# Substitutions in a minibinder against a Priestia B12-binding domain-containing protein

The target was a B12-binding domain-containing protein from Priestia.

Target sequence: MIGSLERLTELLLSGNQDEAWNIVWKKRQQGFDTFYIFQQFISVSMAQIGMMWEEDEISVADEHLATTTCDYVLSRYQLCIRQEVIKNEKKRSVFVYRK

Starting minibinder sequence: SIEESKKRLEDLQKQLKALKEKAKEKGVEGDETIQDLFRRFDALVDEFQRAIDAGEDDVEEILAIILMLLFNVVRQAKNFLMA

Modelled complex:
Amino acid sequence: MIGSLERLTELLLSGNQDEAWNIVWKKRQQGFDTFYIFQQFISVSMAQIGMMWEEDEISVADEHLATTTCDYVLSRYQLCIRQEVIKNEKKRSVFVYRK
Amino acid sequence: SIEESKKRLEDLQKQLKALKEKAKEKGVEGDETIQDLFRRFDALVDEFQRAIDAGEDDVEEILAIILMLLFNVVRQAKNFLMA
């Protein structure tokens, strides 16, 4: 069984949007914050893919697919985080108002 | 910090400006793919500014997300322009 970082890299390279999302969001559900997830998980995976392209291990088309898949995950993550912020502001407003 | 995020944005904006010049030199500045990337970059910069203006508790987290999206746009533009 491969580690979650290696699995994310594999999913990005194959263009598997749903599974790449699942593995990233699982980190969030486990309590990791966005800075860890981005700096130590997503960015490391994308750096590995960039090196593979520079070393001719993958084509420019492979690198493009991986980047597009990464964009899907980031965009979905952004929407989910924005929804959490909106819900927290509504909870604080309702709580303060009821007091 | 927000100031670190602004510095990273400025660096990405410089990189995109250079890529716009490269697109001109290669005669592909009118290509729909590269123009879509430039438009997406501008939209994300607007999102960056709106997040700062909104001043929400998690603004630094939101800016980090937007910066990675911007970085990926720059990567895609570089890939498009490399022979």

All structures and effects described here were computed, and none rests on a binding measurement.

Variant 1. Q76R and M82V were made in the starting design, the first parent, where Q76 rested on the target's T67 and M82 on its W53. Given these substitutions, the variant was expected to roughly equal the parent in binding. R76 added a hydrogen bond to target T68 and a salt bridge to D71, while V82 stayed on W53. However, binder R40 lost its own bridge to D71 and binder N79 left W53, so gains and losses may have cancelled. The parent was kept.

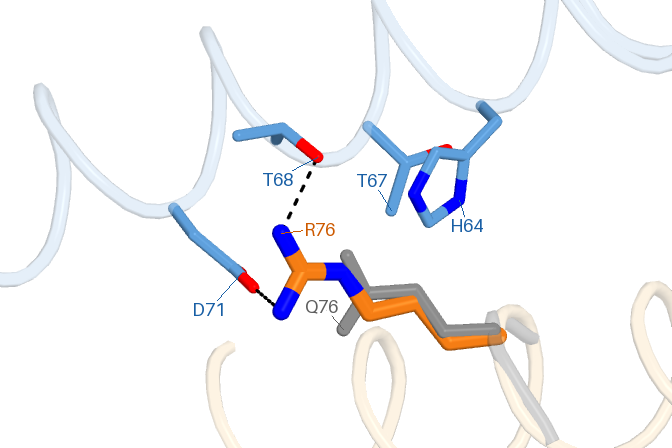
Q76R, with the old side chain in gray, the new one in orange, and target residues H64, T67, T68 and D71 in blue. Dashes in these pictures mark polar contacts in a single prediction; a bond that most other predictions lack is treated as absent in the text.

Variant 2. E56V, D57E and M68Q came together. In the binder's loop, E56 lay near the target's like-charged E89 and D57 paired with its R92; on helix 3, M68 packed against target F38, I42, S43 and L74. Predicted affinity fell relative to the parent. No reliable pose emerged. An amide may have suited that largely hydrophobic patch poorly, but its effect could not be separated from the loop changes.

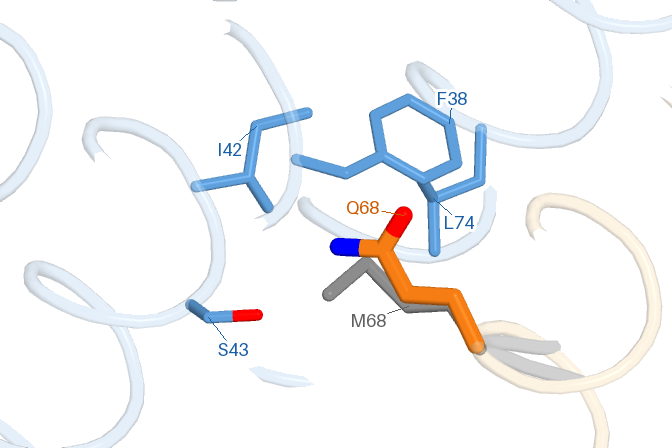
M68Q, with the variant laid onto the parent's pose, beside target F38, I42, S43 and L74.

Variant 3. E47K replaced a helix 2 glutamate hydrogen-bonded to target Q78, and N79F an asparagine that lay on target W53 and hydrogen-bonded to E63. When both were introduced, modelled binding declined. The binder could not be placed with confidence, so the charge reversal, the bulky ring or both could have been responsible.

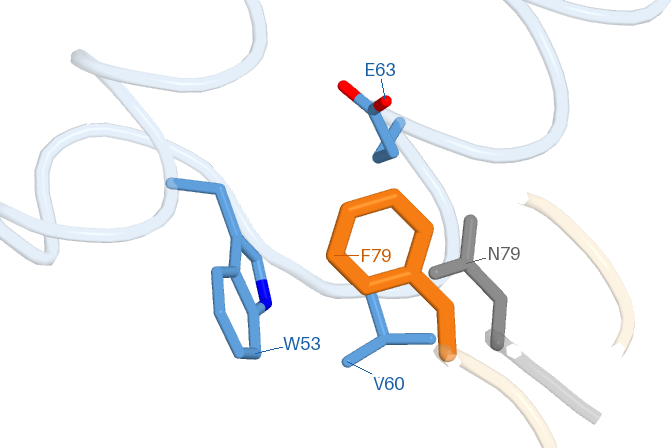
N79F near the target's W53, V60 and E63.

Variant 4. E47I, I65N and R75A altered the binder's hydrogen bond to target Q78, its packing against F38, Y77, Q78 and I81, and its salt bridge to E63, respectively. The prediction was for much weaker binding than the parent's. Again the pose was uncertain. Changing so much of the binding face at once probably left too little to orient it.

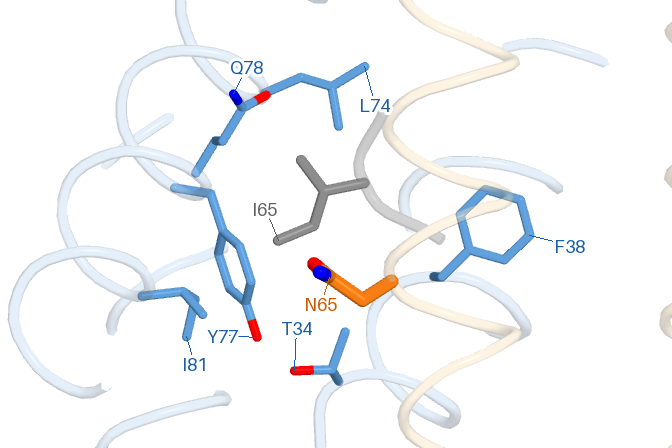
I65N among target residues including F38, L74, Y77, Q78 and I81.

Variant 5. D57E was tested alone, lengthening the loop acid that paired with target R92. The variant was expected to match the parent, give or take a little, and was not adopted. E57 kept the salt bridge, although binder N79 lost contact with target W53. Either acid apparently served, which suggested that variant 2 had suffered from its other substitutions.

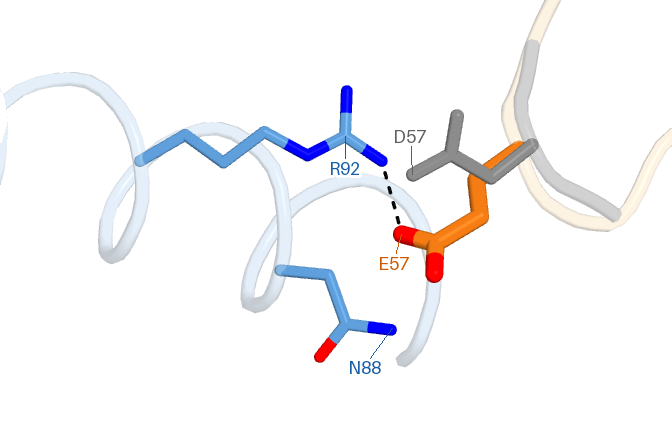
D57E beside the target's N88 and R92.

Variant 6. I65S shortened the isoleucine that sat against target F38, Y77, Q78 and I81. Computed affinity stayed about level. The binder, however, took a different pose, in which S65 had no consistent target contact, so the tie did not show that serine could fill the original site. Isoleucine may have mattered for holding that particular arrangement, and the parent was retained.

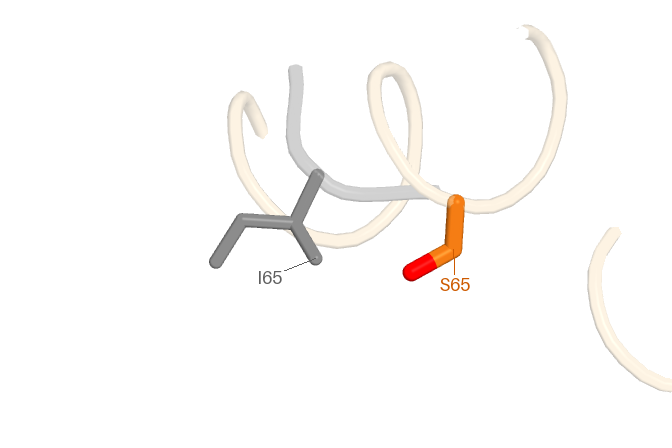
I65S, with the old binder laid onto the new pose and no target residue close enough to be drawn.

Variant 7. E61Q removed the charge from a glutamate that formed a salt bridge with target R28 and both hydrogen-bonded to and packed on T34. With this substitution, predicted binding declined. No dependable pose was found. Since glutamine is nearly the same size as glutamate, the likeliest cause was loss of the charge pairing with R28.

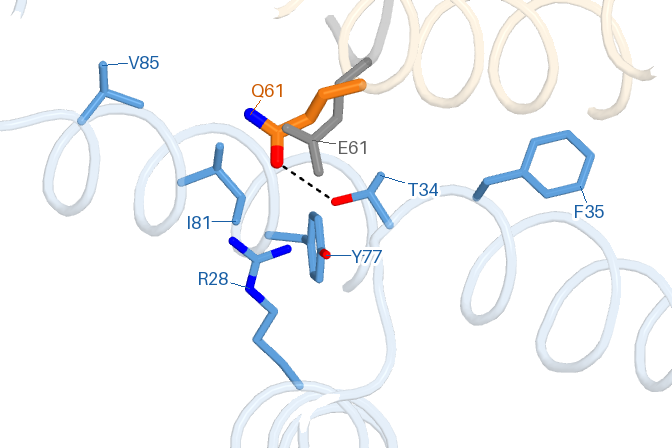
E61Q with target residues including R28, T34 and I81.

Variant 8. I62Q changed a helix 3 residue that only grazed target I81. The variant was predicted to bind much more tightly and became the parent. Q62 made only a glancing contact with target R82, so the contacts did not explain the size of the gain. A polar side chain may simply have suited this exposed edge better.

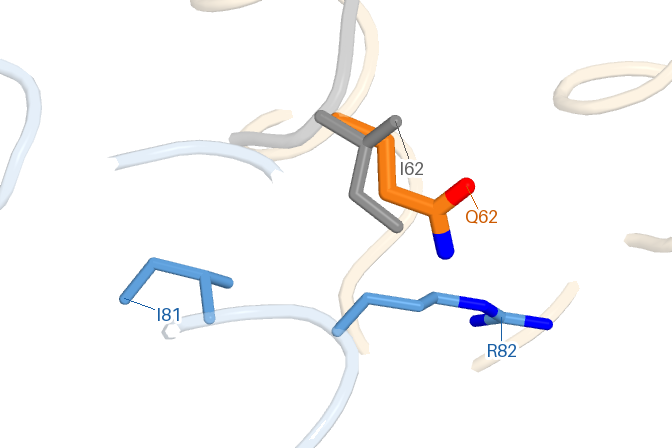
I62Q next to the target's I81 and R82.

Variant 9. D58Q and I66K replaced a loop aspartate lying on target V85 and an isoleucine that just brushed target Q78. This variant was expected to fall short of the parent. Q58 stayed on V85, K66 hydrogen-bonded to Q78, and binder E60 reached target F35, but binder E47 lost its bond to Q78. The lysine may merely have displaced an existing partner, while D58Q removed an acid from a region with several target arginines.

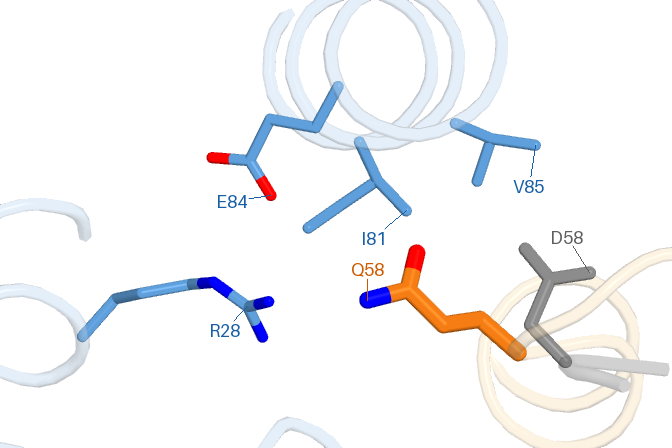
D58Q near the target's R28, I81, E84 and V85.

Variant 10. M68L exchanged a methionine that, in this parent, packed on target F38 and L74. Predicted affinity dropped. L68 kept those contacts and also reached I42, while binder D57 came near the target's like-charged E89. Packing alone did not account for the drop; perhaps flexible, unbranched methionine fitted the patch with less strain.

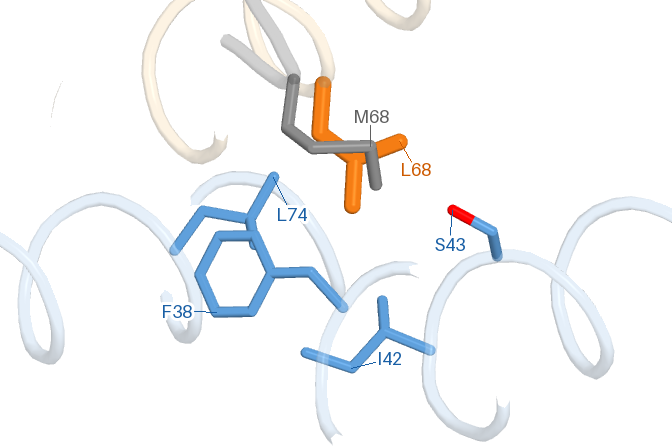
M68L against the target's F38, I42, S43 and L74.

Variant 11. A64L and L69K replaced an alanine touching target F35 and a leucine touching target L74. When they were introduced, modelled binding improved greatly, and both were carried forward. L64 spread across target T34, F35 and F38. K69 still packed on L74, and now also lay against S75 and hydrogen-bonded to S75 and Q78. Binder I65 gained target L74 and binder E56 gained R82, though binder R75 lost a bond to the target's M46 backbone. Leucine plausibly filled spare room by the aromatic rings, while lysine offered a hydrocarbon stem to L74 and an amine to the polar rim. Neither was tested alone.

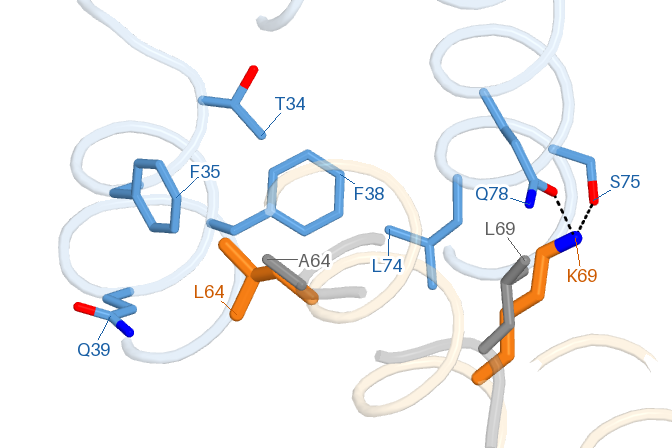
L69K and A64L with target residues including T34, F35, F38, L74, S75 and Q78.

Variant 12. E47Q, E61N and K69Y were combined. E47 had bonded to target Q78, E61 to R28 and T34, and K69 to S75 and Q78 while lying on L74. The variant was predicted to bind far less tightly than the parent. Y69 preserved much of the lysine's bonding, but Q47 had no stable contact and N61 merely rested on T34. A hydrogen bond from binder Q62 to target Q78, present in this parent, also vanished, as did the packing of binder L64 on target F38. Losing the R28 bridge probably contributed, in line with variant 7.

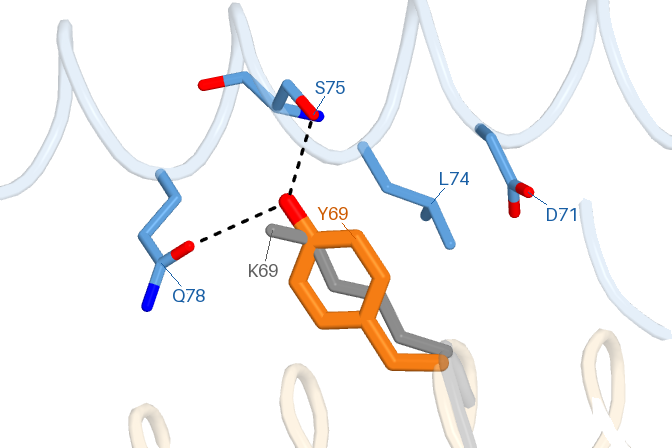
K69Y beside the target's D71, L74, S75 and Q78.

Variant 13. K69H alone replaced the lysine that spanned target L74, S75 and Q78. The variant was expected to trail the parent in binding. H69 stayed on L74 but hydrogen-bonded to D71, leaving S75 and Q78, and binder Q62 again lost Q78. The shorter ring seemed unable to sustain the polar network there, and a regained bond from binder R75 to the target's M46 backbone did not compensate.

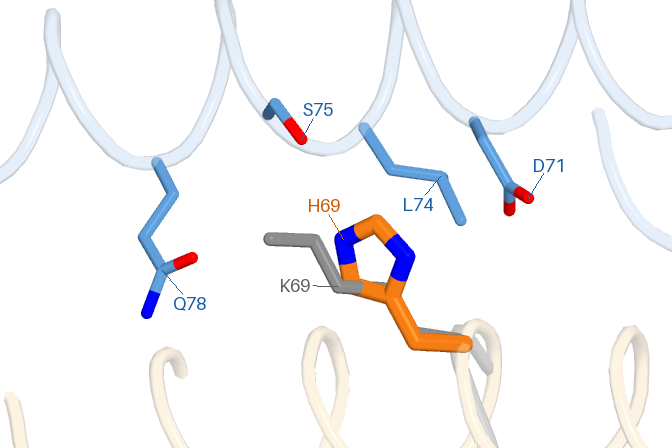
K69H with target residues D71, L74, S75 and Q78.

Variant 14. R75H replaced an arginine that lay against target E63 and formed a salt bridge with it. Computed affinity fell below the parent's. H75 still touched E63, but with a hydrogen bond in place of the bridge. Shorter and mostly uncharged, histidine probably lacked the reach and charge that suited this site.

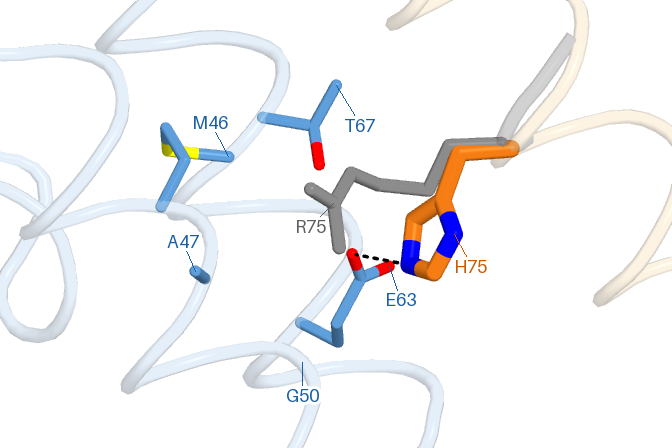
R75H near target residues including M46, E63 and T67.

Variant 15. L64T, K69F and R75I changed the binder residues lying on target T34, F35 and F38, on L74, S75 and Q78, and on E63, respectively. With these introduced, predicted binding declined sharply. T64 no longer reached T34, F69 packed without hydrogen bonding, and I75 only skimmed M46, E63 and T67. Binder Q62 also lost target Q78, and binder I65 lost L74. The combined loss of packing and polar contacts was the likely cause.

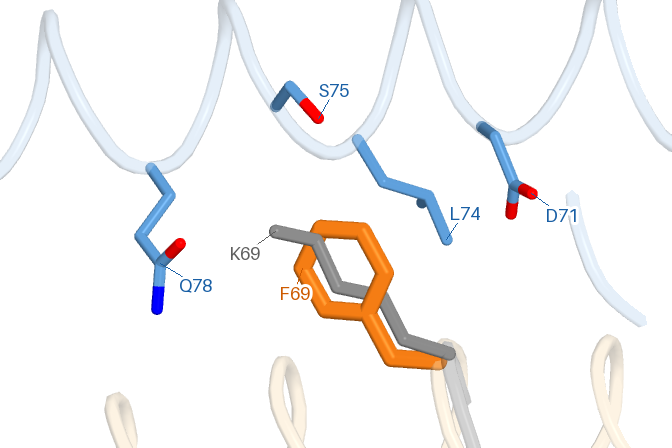
K69F facing the target's D71, L74, S75 and Q78.

Variant 16. D57E, Q76E and N79V were made together. In this parent D57 scarcely reached target R92, Q76 hydrogen-bonded to H64 and lay on T67, and N79 touched W53 and bonded to E63. The variant was predicted to bind more tightly and became the parent. E57 packed on target V85 and bridged to R92, E76 packed on and hydrogen-bonded to both H64 and T67, and V79 sat against W53, V60 and E63. These gains apparently outweighed placing E76 near the like-charged E63 and losing binder R75's bridge to it. D57E had been neutral alone in an earlier parent, and the credit could not be divided.

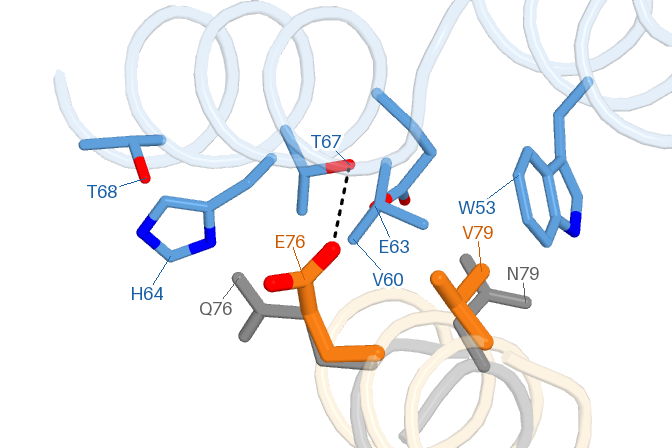
Q76E and N79V with target residues including W53, V60, E63, H64 and T67.

Variant 17. E57K and E61L replaced the glutamates paired with target R92 and R28; E57 had also touched V85, and E61 T34 and I81. The variant was expected to fall far short of the parent and was set aside. K57 put a positive charge beside R92, and L61 kept the packing but lost both the salt bridge and the hydrogen bond to T34. Binder I65 also left target Y77. Packing evidently could not stand in for complementary charge here.

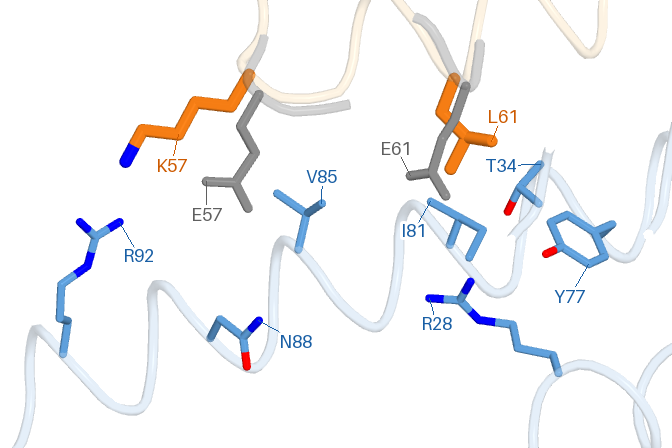
E61L and E57K with target residues including R28, T34, I81, V85 and R92.

The best design overall was variant 16, which carried D57E, I62Q, A64L, L69K, Q76E and N79V. It had a confidently modelled interface and was predicted to bind far better than the starting design.

Final minibinder sequence: SIEESKKRLEDLQKQLKALKEKAKEKGVEGDETIQDLFRRFDALVDEFQRAIDAGEEDVEEQLLIILMKLFNVVREAKVFLMA

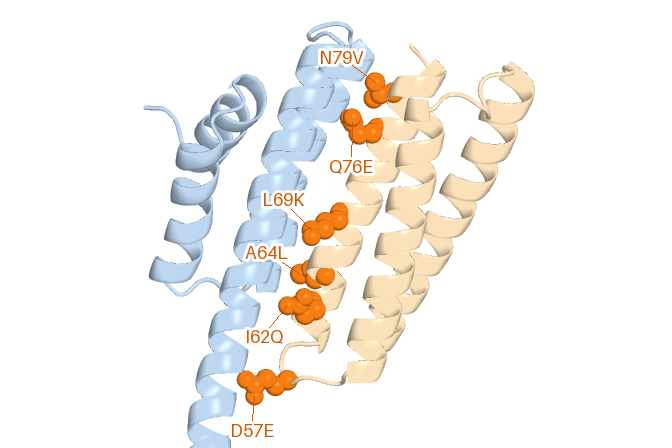
The final complex, with the target in pale blue, the binder in pale orange and the side chains that differ from the start as orange spheres.

For this target, the predictions favored a helix with a hydrophobic center and well-matched polar edges. Binder L64, I65 and M68 covered the surface around target F35, F38, I42, L74 and Y77, with methionine preferred to leucine at 68. Around target S75 and Q78, the favored binder residues were glutamine at 62 and lysine at 69, alongside E47. Acids at binder positions 57, 58 and 61 met target R92, R82 and R28, while binder R40 and N72 engaged target D71. At the far end, arginine was preferred at binder 75, even though it finally bonded to the target's M46 backbone and no longer bridged to E63. Binder E76 against target H64 and T67, and V79 against W53 and V60, were supported only in combination with D57E.

The predictions argued most clearly against neutralizing binder E61 or putting histidine at 69 or 75. More tentatively, they disfavored a positive charge facing target R92, large aromatic rings at binder 69 or 79, and small polar residues in the hydrophobic center, where serine at 65 changed the pose.